Researcher: The target is a response regulatory domain-containing protein from Burkholderiaceae.

Target sequence: MNTARPLDRGTIVLIEDDAHTREALSTLLSDLGATVLAVADAEDGCATAIEALPDAVICDIVLPGMDGFYLIQSLREHEIRHGVEPAVAIALTGHDDEVHRLRSFAEGFQHFLTKPADIDALVAVLTAAINRRAR

Starting nanobody sequence: EVQLVESGGGLVQPGGSLRLSCAASGFTISDDYMHWVRQAPGKGLEWIGEINNDGGTTYAPSLKSLVTISRDNSKNTLYLQMNSLRAEDTATYYCVRLPADGYGSSSIHWGQGTTVTVSS

The two are predicted to dock like this:
Amino acid sequence: MNTARPLDRGTIVLIEDDAHTREALSTLLSDLGATVLAVADAEDGCATAIEALPDAVICDIVLPGMDGFYLIQSLREHEIRHGVEPAVAIALTGHDDEVHRLRSFAEGFQHFLTKPADIDALVAVLTAAINRRAR
Amino acid sequence: EVQLVESGGGLVQPGGSLRLSCAASGFTISDDYMHWVRQAPGKGLEWIGEINNDGGTTYAPSLKSLVTISRDNSKNTLYLQMNSLRAEDTATYYCVRLPADGYGSSSIHWGQGTTVTVSS
């Protein structure tokens, strides 16, 4: 793994409604080597993930309209129906509580991170996701 | 002060049904998001489902066909209906209040729990 570009060859879908946060994270992850497909809402996020079959999805649970739980439910249903390898799903949220964390895992997220994002933690999870799927 | 008191647990045969109640006081149950969570002996906590302030329900995918969450606003009481009970449903069941407009984990209230044992 190139430590200057640890996310090289990775495809990531990012769902974040705040334009500044979306641009900042997209730029950061792209600079680390990933292809980032960034969208503002859960419906576009789900459609993008279904088409791109990314290594990972980063999703804010609190979104305008349909929330991140809607996204993960739809994505997991699609993956099961079509026999597709599940994307690694990361919840990124300002709501740091045990119930939201438990629900996130029950609905199909594998990781739960709080805002503001700890970039080192996020990169570690994404690196593991990209390496796991490359096998 | 906010209080949540679960009841209705007990011993039940496999294949049986049971309805748990959660009597709420100190707040209006329909103003908030209400959840059920369980903990099997020696296991971690497991989220069962939610009824939101508009009355919409969402369930853990593994339990969706087996459980129903409802409430009676006139009695300020939350319910969990469980059907086709299995030994693996043996657990302590908790109701949990999340304020609809609250912020952070300090606003969350848990009941004391009620124990369900499924045994032949």

Modeller: All structures and outcomes here are computed predictions, untested by experiment.

Researcher: What does E50→W + T58→Q + L98→N + I108→Q do to the binder?

Modeller: Binder E50 forms a salt bridge with target R103, while binder T58, L98 and I108 rest against target R103, V99 and D97 respectively. Computed binding goes down sharply, so the starting design stays. The variant has no reliable placement on the target. Losing the charge pair may contribute, but the substitutions cannot be separated.

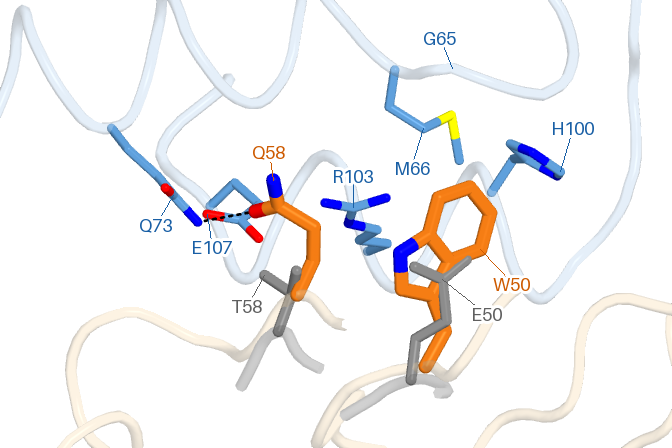
T58→Q and E50→W, with old side chains gray, new ones orange and target residues, including Q73, R103 and E107, blue. In every panel, a dashed line is a polar contact in that particular model; the discussion ignores those that don't recur across predictions.

Researcher: And L98→E alone?

Modeller: This CDR3 leucine lies against target V99. Predicted binding is improved, making this the best design so far. Binder E98 meets target H100 and hydrogen-bonds to it, and framework V37 gains contact with target L102. The carboxylate probably helps by giving the histidine a polar partner, which leucine cannot be.

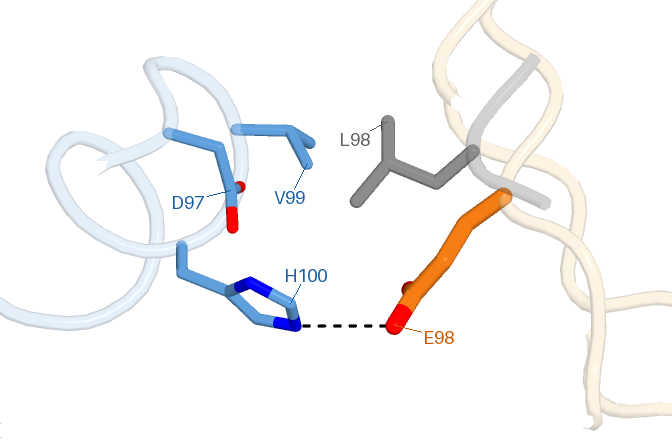
L98→E beside target D97, V99 and H100.

Researcher: Building on that, what about V96→I + Y103→S + S105→K?

Modeller: In CDR3, V96 grazes target V99, Y103 leans on target H95, and S105 has no lasting partner. Predicted binding is essentially unchanged, and the variant is not kept. Isoleucine still only brushes target V99, and neither the serine nor the lysine engages, so the tyrosine's contact looks dispensable here.

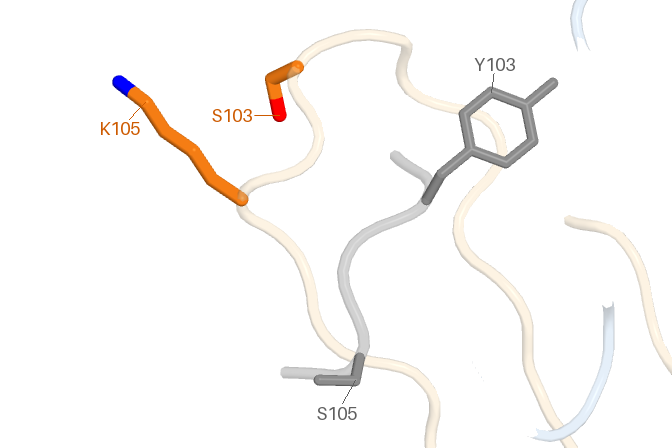
Y103→S and S105→K, with no target residue near enough to draw.

Researcher: How does T58→A + Y103→F + G104→H + S105→T fare?

Modeller: T58, in CDR2, skims target Q73, R103 and E107; of the CDR3 residues, only Y103 holds a contact, with target H95. The variant comes out about level and is set aside. Alanine just reaches target R103, the new CDR3 residues find no stable partners, and framework L45 and W110 leave target E98. Those losses have no evident net cost.

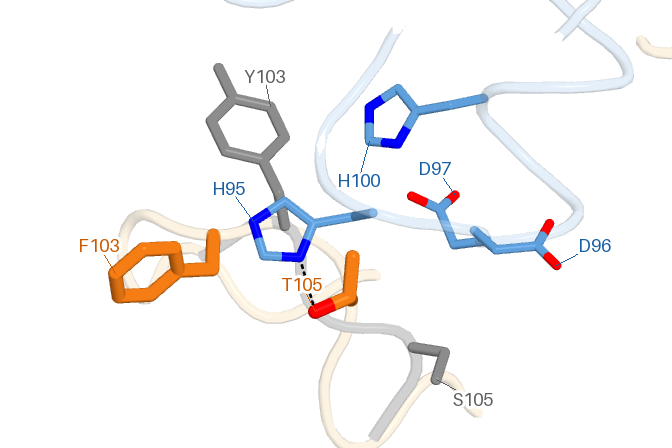
Y103→F and S105→T near target H95, D96, D97 and H100.

Researcher: What about S105→N by itself?

Modeller: Binder S105 has no consistent contact, and computed binding stays about where it is. Asparagine finds no partner either, which probably explains the tie. The serine stays.

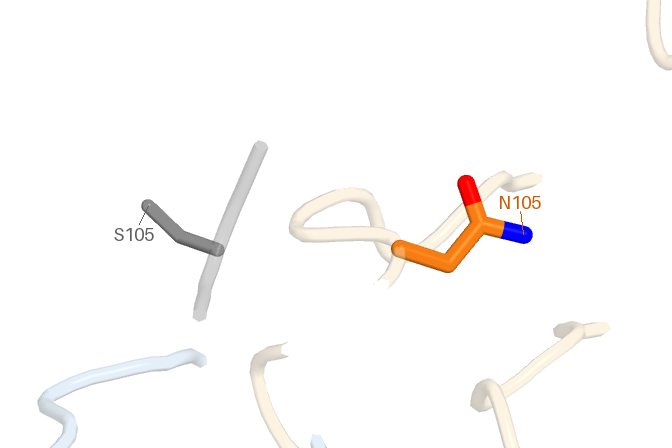
S105→N, with no target residue within drawing range.

Researcher: And E50→D + E98→D + Y103→H?

Modeller: These binder residues touch target R103, H100 and H95 respectively. The prediction shows no real change, so nothing carries forward. Both aspartates preserve the glutamates' interactions, the salt bridge and the hydrogen bond, while the histidine loses touch with target H95. Shorter acids apparently still reach.

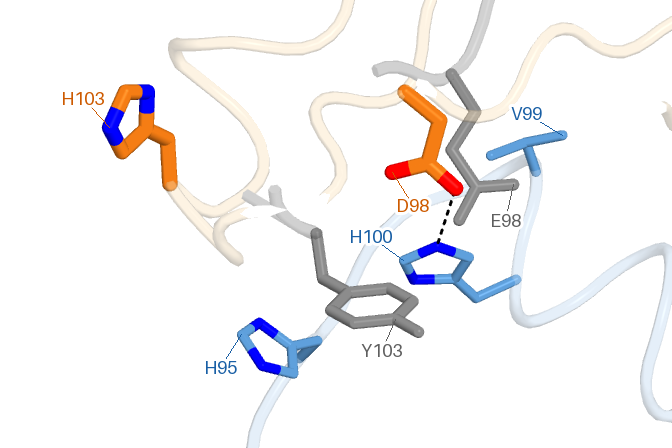
E98→D and Y103→H with target H95, V99 and H100.

Researcher: What happens with only Y103→N?

Modeller: It removes the binder ring lying against target H95. Predicted binding is about the same, and tyrosine is retained. Asparagine makes no lasting contact, and binder V37 parts from target L102, suggesting that neither contact matters much in this design.

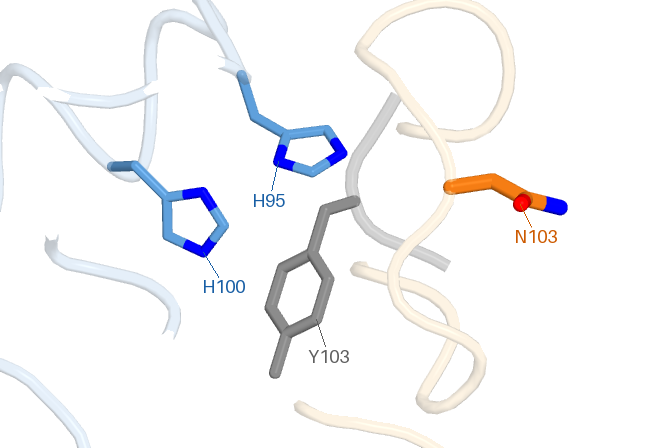
Y103→N with target H95 and H100.

Researcher: How about E50→R + N53→D + G104→S + I108→L?

Modeller: Binder E50 pairs with target R103 and binder I108 sits against target D97; the other two have no regular partners. The variant comes out far behind in the prediction and is dropped. No dependable bound arrangement emerges, so repulsion between the arginines is only a possible contributor.

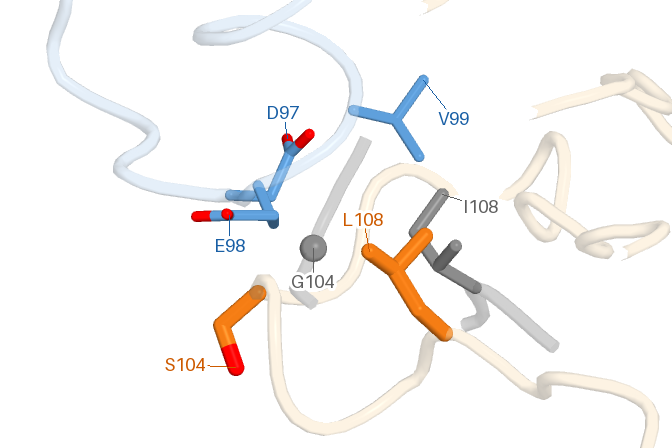
I108→L and G104→S with target D97, E98 and V99.

Researcher: And E50→R + N52→S + D54→G + S105→N?

Modeller: Of these binder residues, only E50 engages the target, at R103. Predicted binding is much weaker, and the best design so far stands. Again the binder's placement is uncertain. The shared arginine is a suspect, though neither variant isolates it.

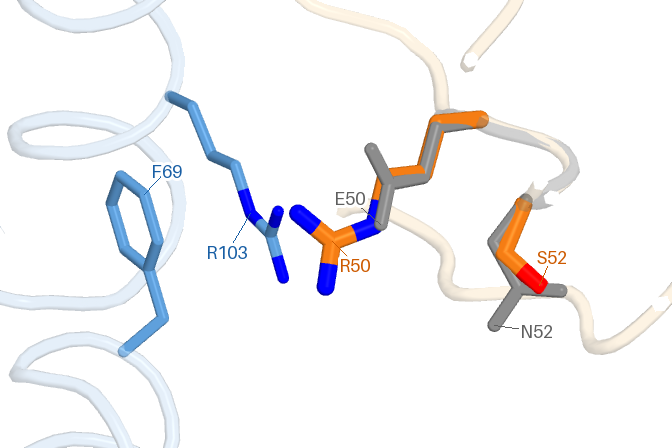
E50→R and N52→S, overlaid on the earlier pose, with target F69 and R103.

Researcher: What of E50→R + Y103→G + S105→N + I108→T?

Modeller: Binder E50, Y103 and I108 contact target R103, H95 and D97 respectively, while S105 is free. Computed binding is roughly unchanged, and the variant is not adopted. Binder R50 sits near the likewise positive target R103, threonine grazes target V99, and the glycine and asparagine stay unengaged. The contacts do not explain this tolerance, but the salt bridge is evidently not always essential.

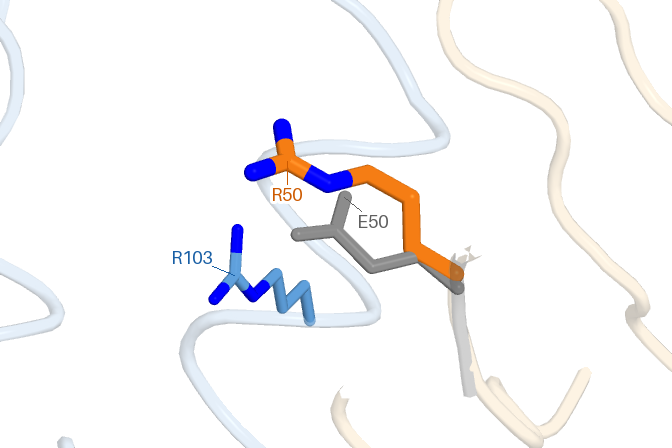
E50→R beside target R103.

Researcher: What does T58→I do?

Modeller: This CDR2 threonine lightly touches target Q73, R103 and E107. Predicted binding is reduced, so threonine stays. Isoleucine brushes only the latter two. Since alanine is tolerated in an earlier combination, added greasy bulk beside charged residues is a likelier cause than the missing hydroxyl.

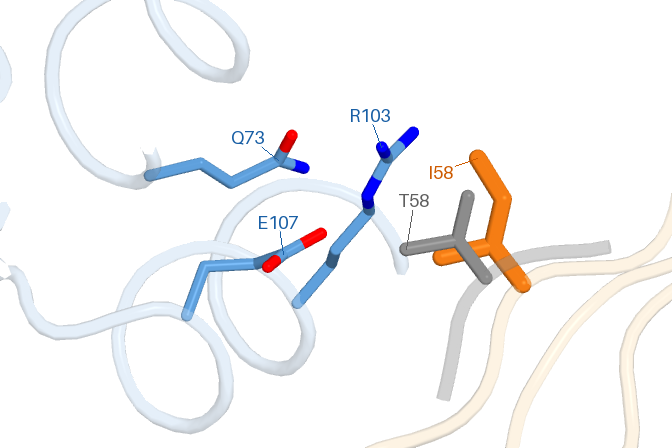
T58→I with target Q73, R103 and E107.

Researcher: And Y103→K + G104→E + S105→D + I108→K?

Modeller: In this CDR3 stretch, Y103 meets target H95 and I108 meets target D97, with the other two unengaged. The variant comes out ahead in the prediction and becomes the best design so far. The lysines and glutamate have no settled partners, binder D105 lies near the similarly negative target D97, and framework L45 loses target E98. However, binder S106 now hydrogen-bonds to target D97, including through backbone. The gain may come from a resettled loop, with no single substitution to credit.

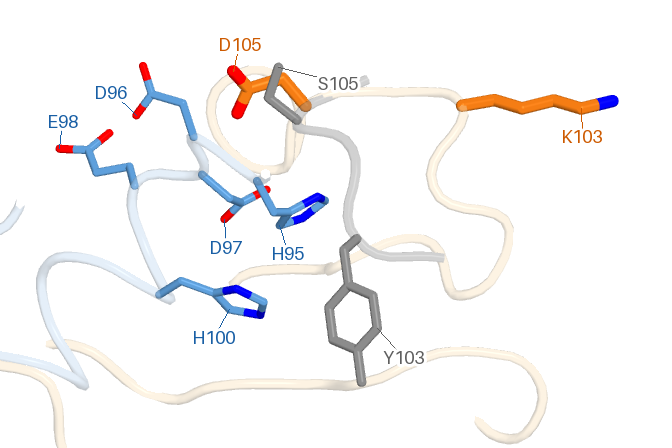
S105→D and Y103→K with target H95, D96, D97, E98 and H100.

Researcher: From there, what about E50→W + S106→Y + S107→H?

Modeller: Binder E50 bridges to target R103, binder S106 bonds to target D97, and S107 has no fixed partner. Computed binding goes down a long way, and the variant is discarded. The binder shifts: tryptophan lies against target R103, the tyrosine and histidine hold nothing, and binder V37 leaves target L102. Losing polar anchors in both CDR2 and CDR3 plausibly explains the drop.

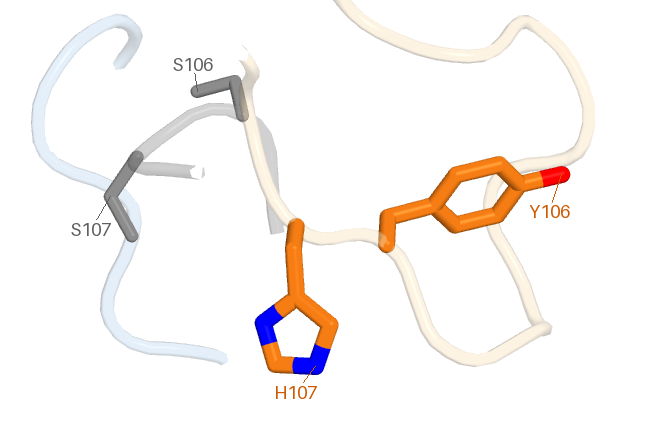
S106→Y and S107→H, with no target residue close enough to show.

Researcher: How does D54→G + K103→Y + E104→G compare?

Modeller: None of these binder residues touches the target consistently. Predicted binding is stronger, giving a new best design so far. Binder G54 remains unengaged, the restored Y103 rests on target H95, and G104 skims target H95, D96 and D97. Binder D105 now lies against target D97 and forms a backbone-to-backbone hydrogen bond with target D96. Glycine may let the loop settle closer, though its effect is not isolated. In exchange, binder V37 and W47 lose target L102 and A106 respectively, S106 loses its backbone bond, and binder E98 nears the negative target D97.

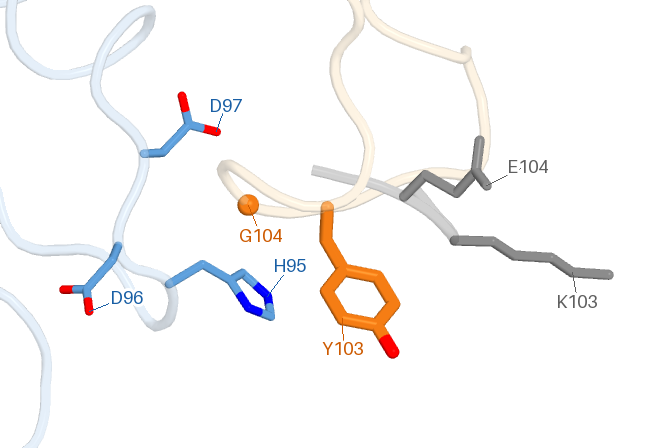
K103→Y and E104→G, with the old binder overlaid on the new pose, beside target H95, D96 and D97.

Researcher: What about D105→R on that design?

Modeller: Binder D105 sits against target D97 and hydrogen-bonds to the backbones of target D96 and E98. Predicted binding is greatly reduced, so aspartate stays. Arginine lies against target H95 instead, and binder Y103 loses its contact there. Despite the acidic surroundings, a short hydrogen-bond acceptor seems to fit better than a long cation. Lysine is tolerated earlier, but in a loop where this position has no contacts to lose.

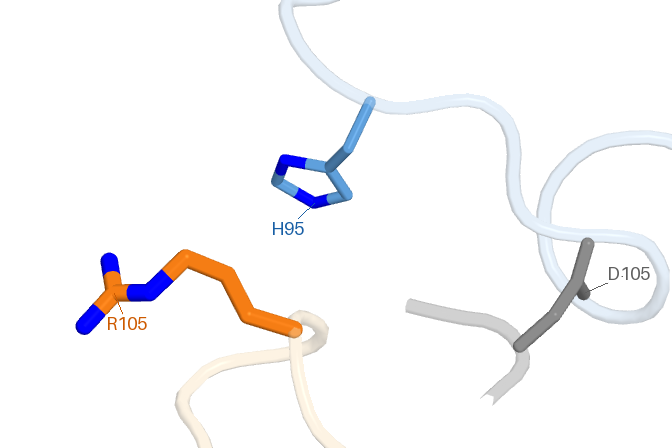
D105→R, with the old binder overlaid on the new pose, beside target H95.

Researcher: And H35→L + E98→T + G104→N + D105→R?

Modeller: H35, in CDR1, touches target V99, binder E98 bonds to target H100, and binder G104 and D105 line the target from H95 to E98. This variant falls far behind in the prediction and is not kept. It yields no trustworthy pose. D105→R is damaging alone and could be enough, leaving the others' effects unknown.

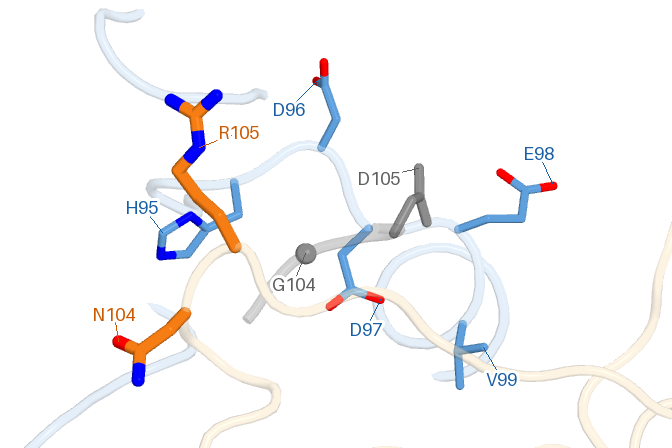
D105→R and G104→N, overlaid on the earlier pose, with target H95 through V99.

Researcher: What does E50→R + G104→S + K108→L give?

Modeller: Binder E50 pairs with target R103, and G104 skims the target loop. Binder K108 by now forms a salt bridge with target D97 and rests on target V99. Computed binding goes down steeply, and the variant is rejected. Arginine faces the like charge of target R103, leucine touches target D97 and V99 without a charge to offer, and serine is unengaged. Binder D105 also loses its backbone bond to target D96. These losses probably add up.

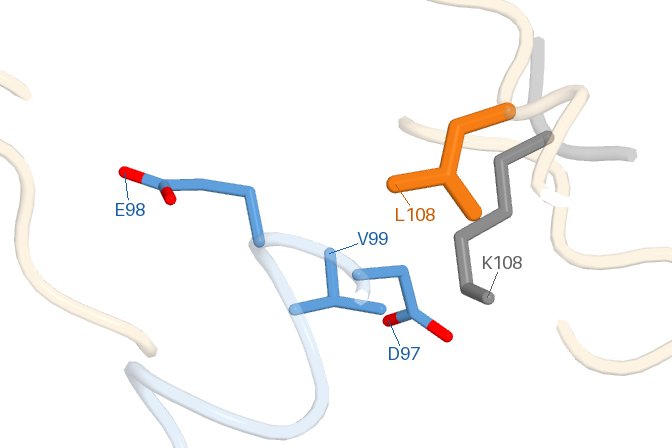
K108→L with target D97, E98 and V99.

Researcher: Which design is best overall?

Modeller: The one carrying D54→G + L98→E + S105→D + I108→K relative to the start. Its predicted binding is far stronger, and its interface is modelled with confidence.

Final sequence: EVQLVESGGGLVQPGGSLRLSCAASGFTISDDYMHWVRQAPGKGLEWIGEINNGGGTTYAPSLKSLVTISRDNSKNTLYLQMNSLRAEDTATYYCVREPADGYGDSSKHWGQGTTVTVSS

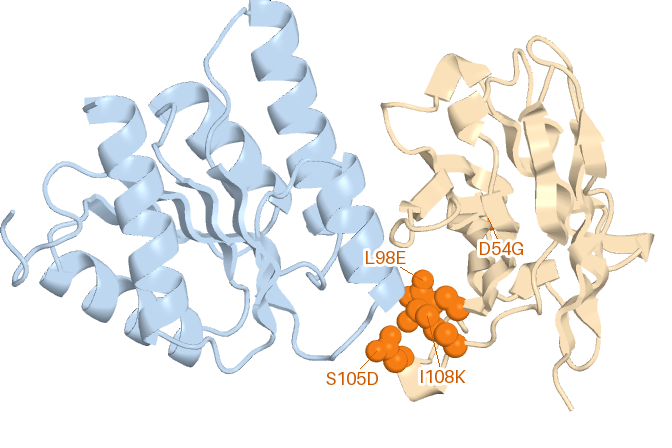
The final complex, with the target pale blue, the binder pale orange and side chains that differ from the start as orange spheres.

Researcher: What does this target want from a binder?

Modeller: The predictions favor an acid at binder position 50 for target R103 and another at 98 for target H100, with glutamate or aspartate apparently serving at either. Along the target's H95 to D97 loop, they favor binder D105 for backbone hydrogen bonds, in company with a small G104 and a positive K108 facing target D97. Binder Y103 touches target H95 but is replaceable in the earlier loop.

Nonpolar and ring side chains supply the packing: binder H35 and W110 cover target V99, and binder L45 and W47 cover target L102, though no variant isolates their value. The predictions disfavor arginine at binder position 105, isoleucine at 58, and most combinations that put arginine or tryptophan at 50.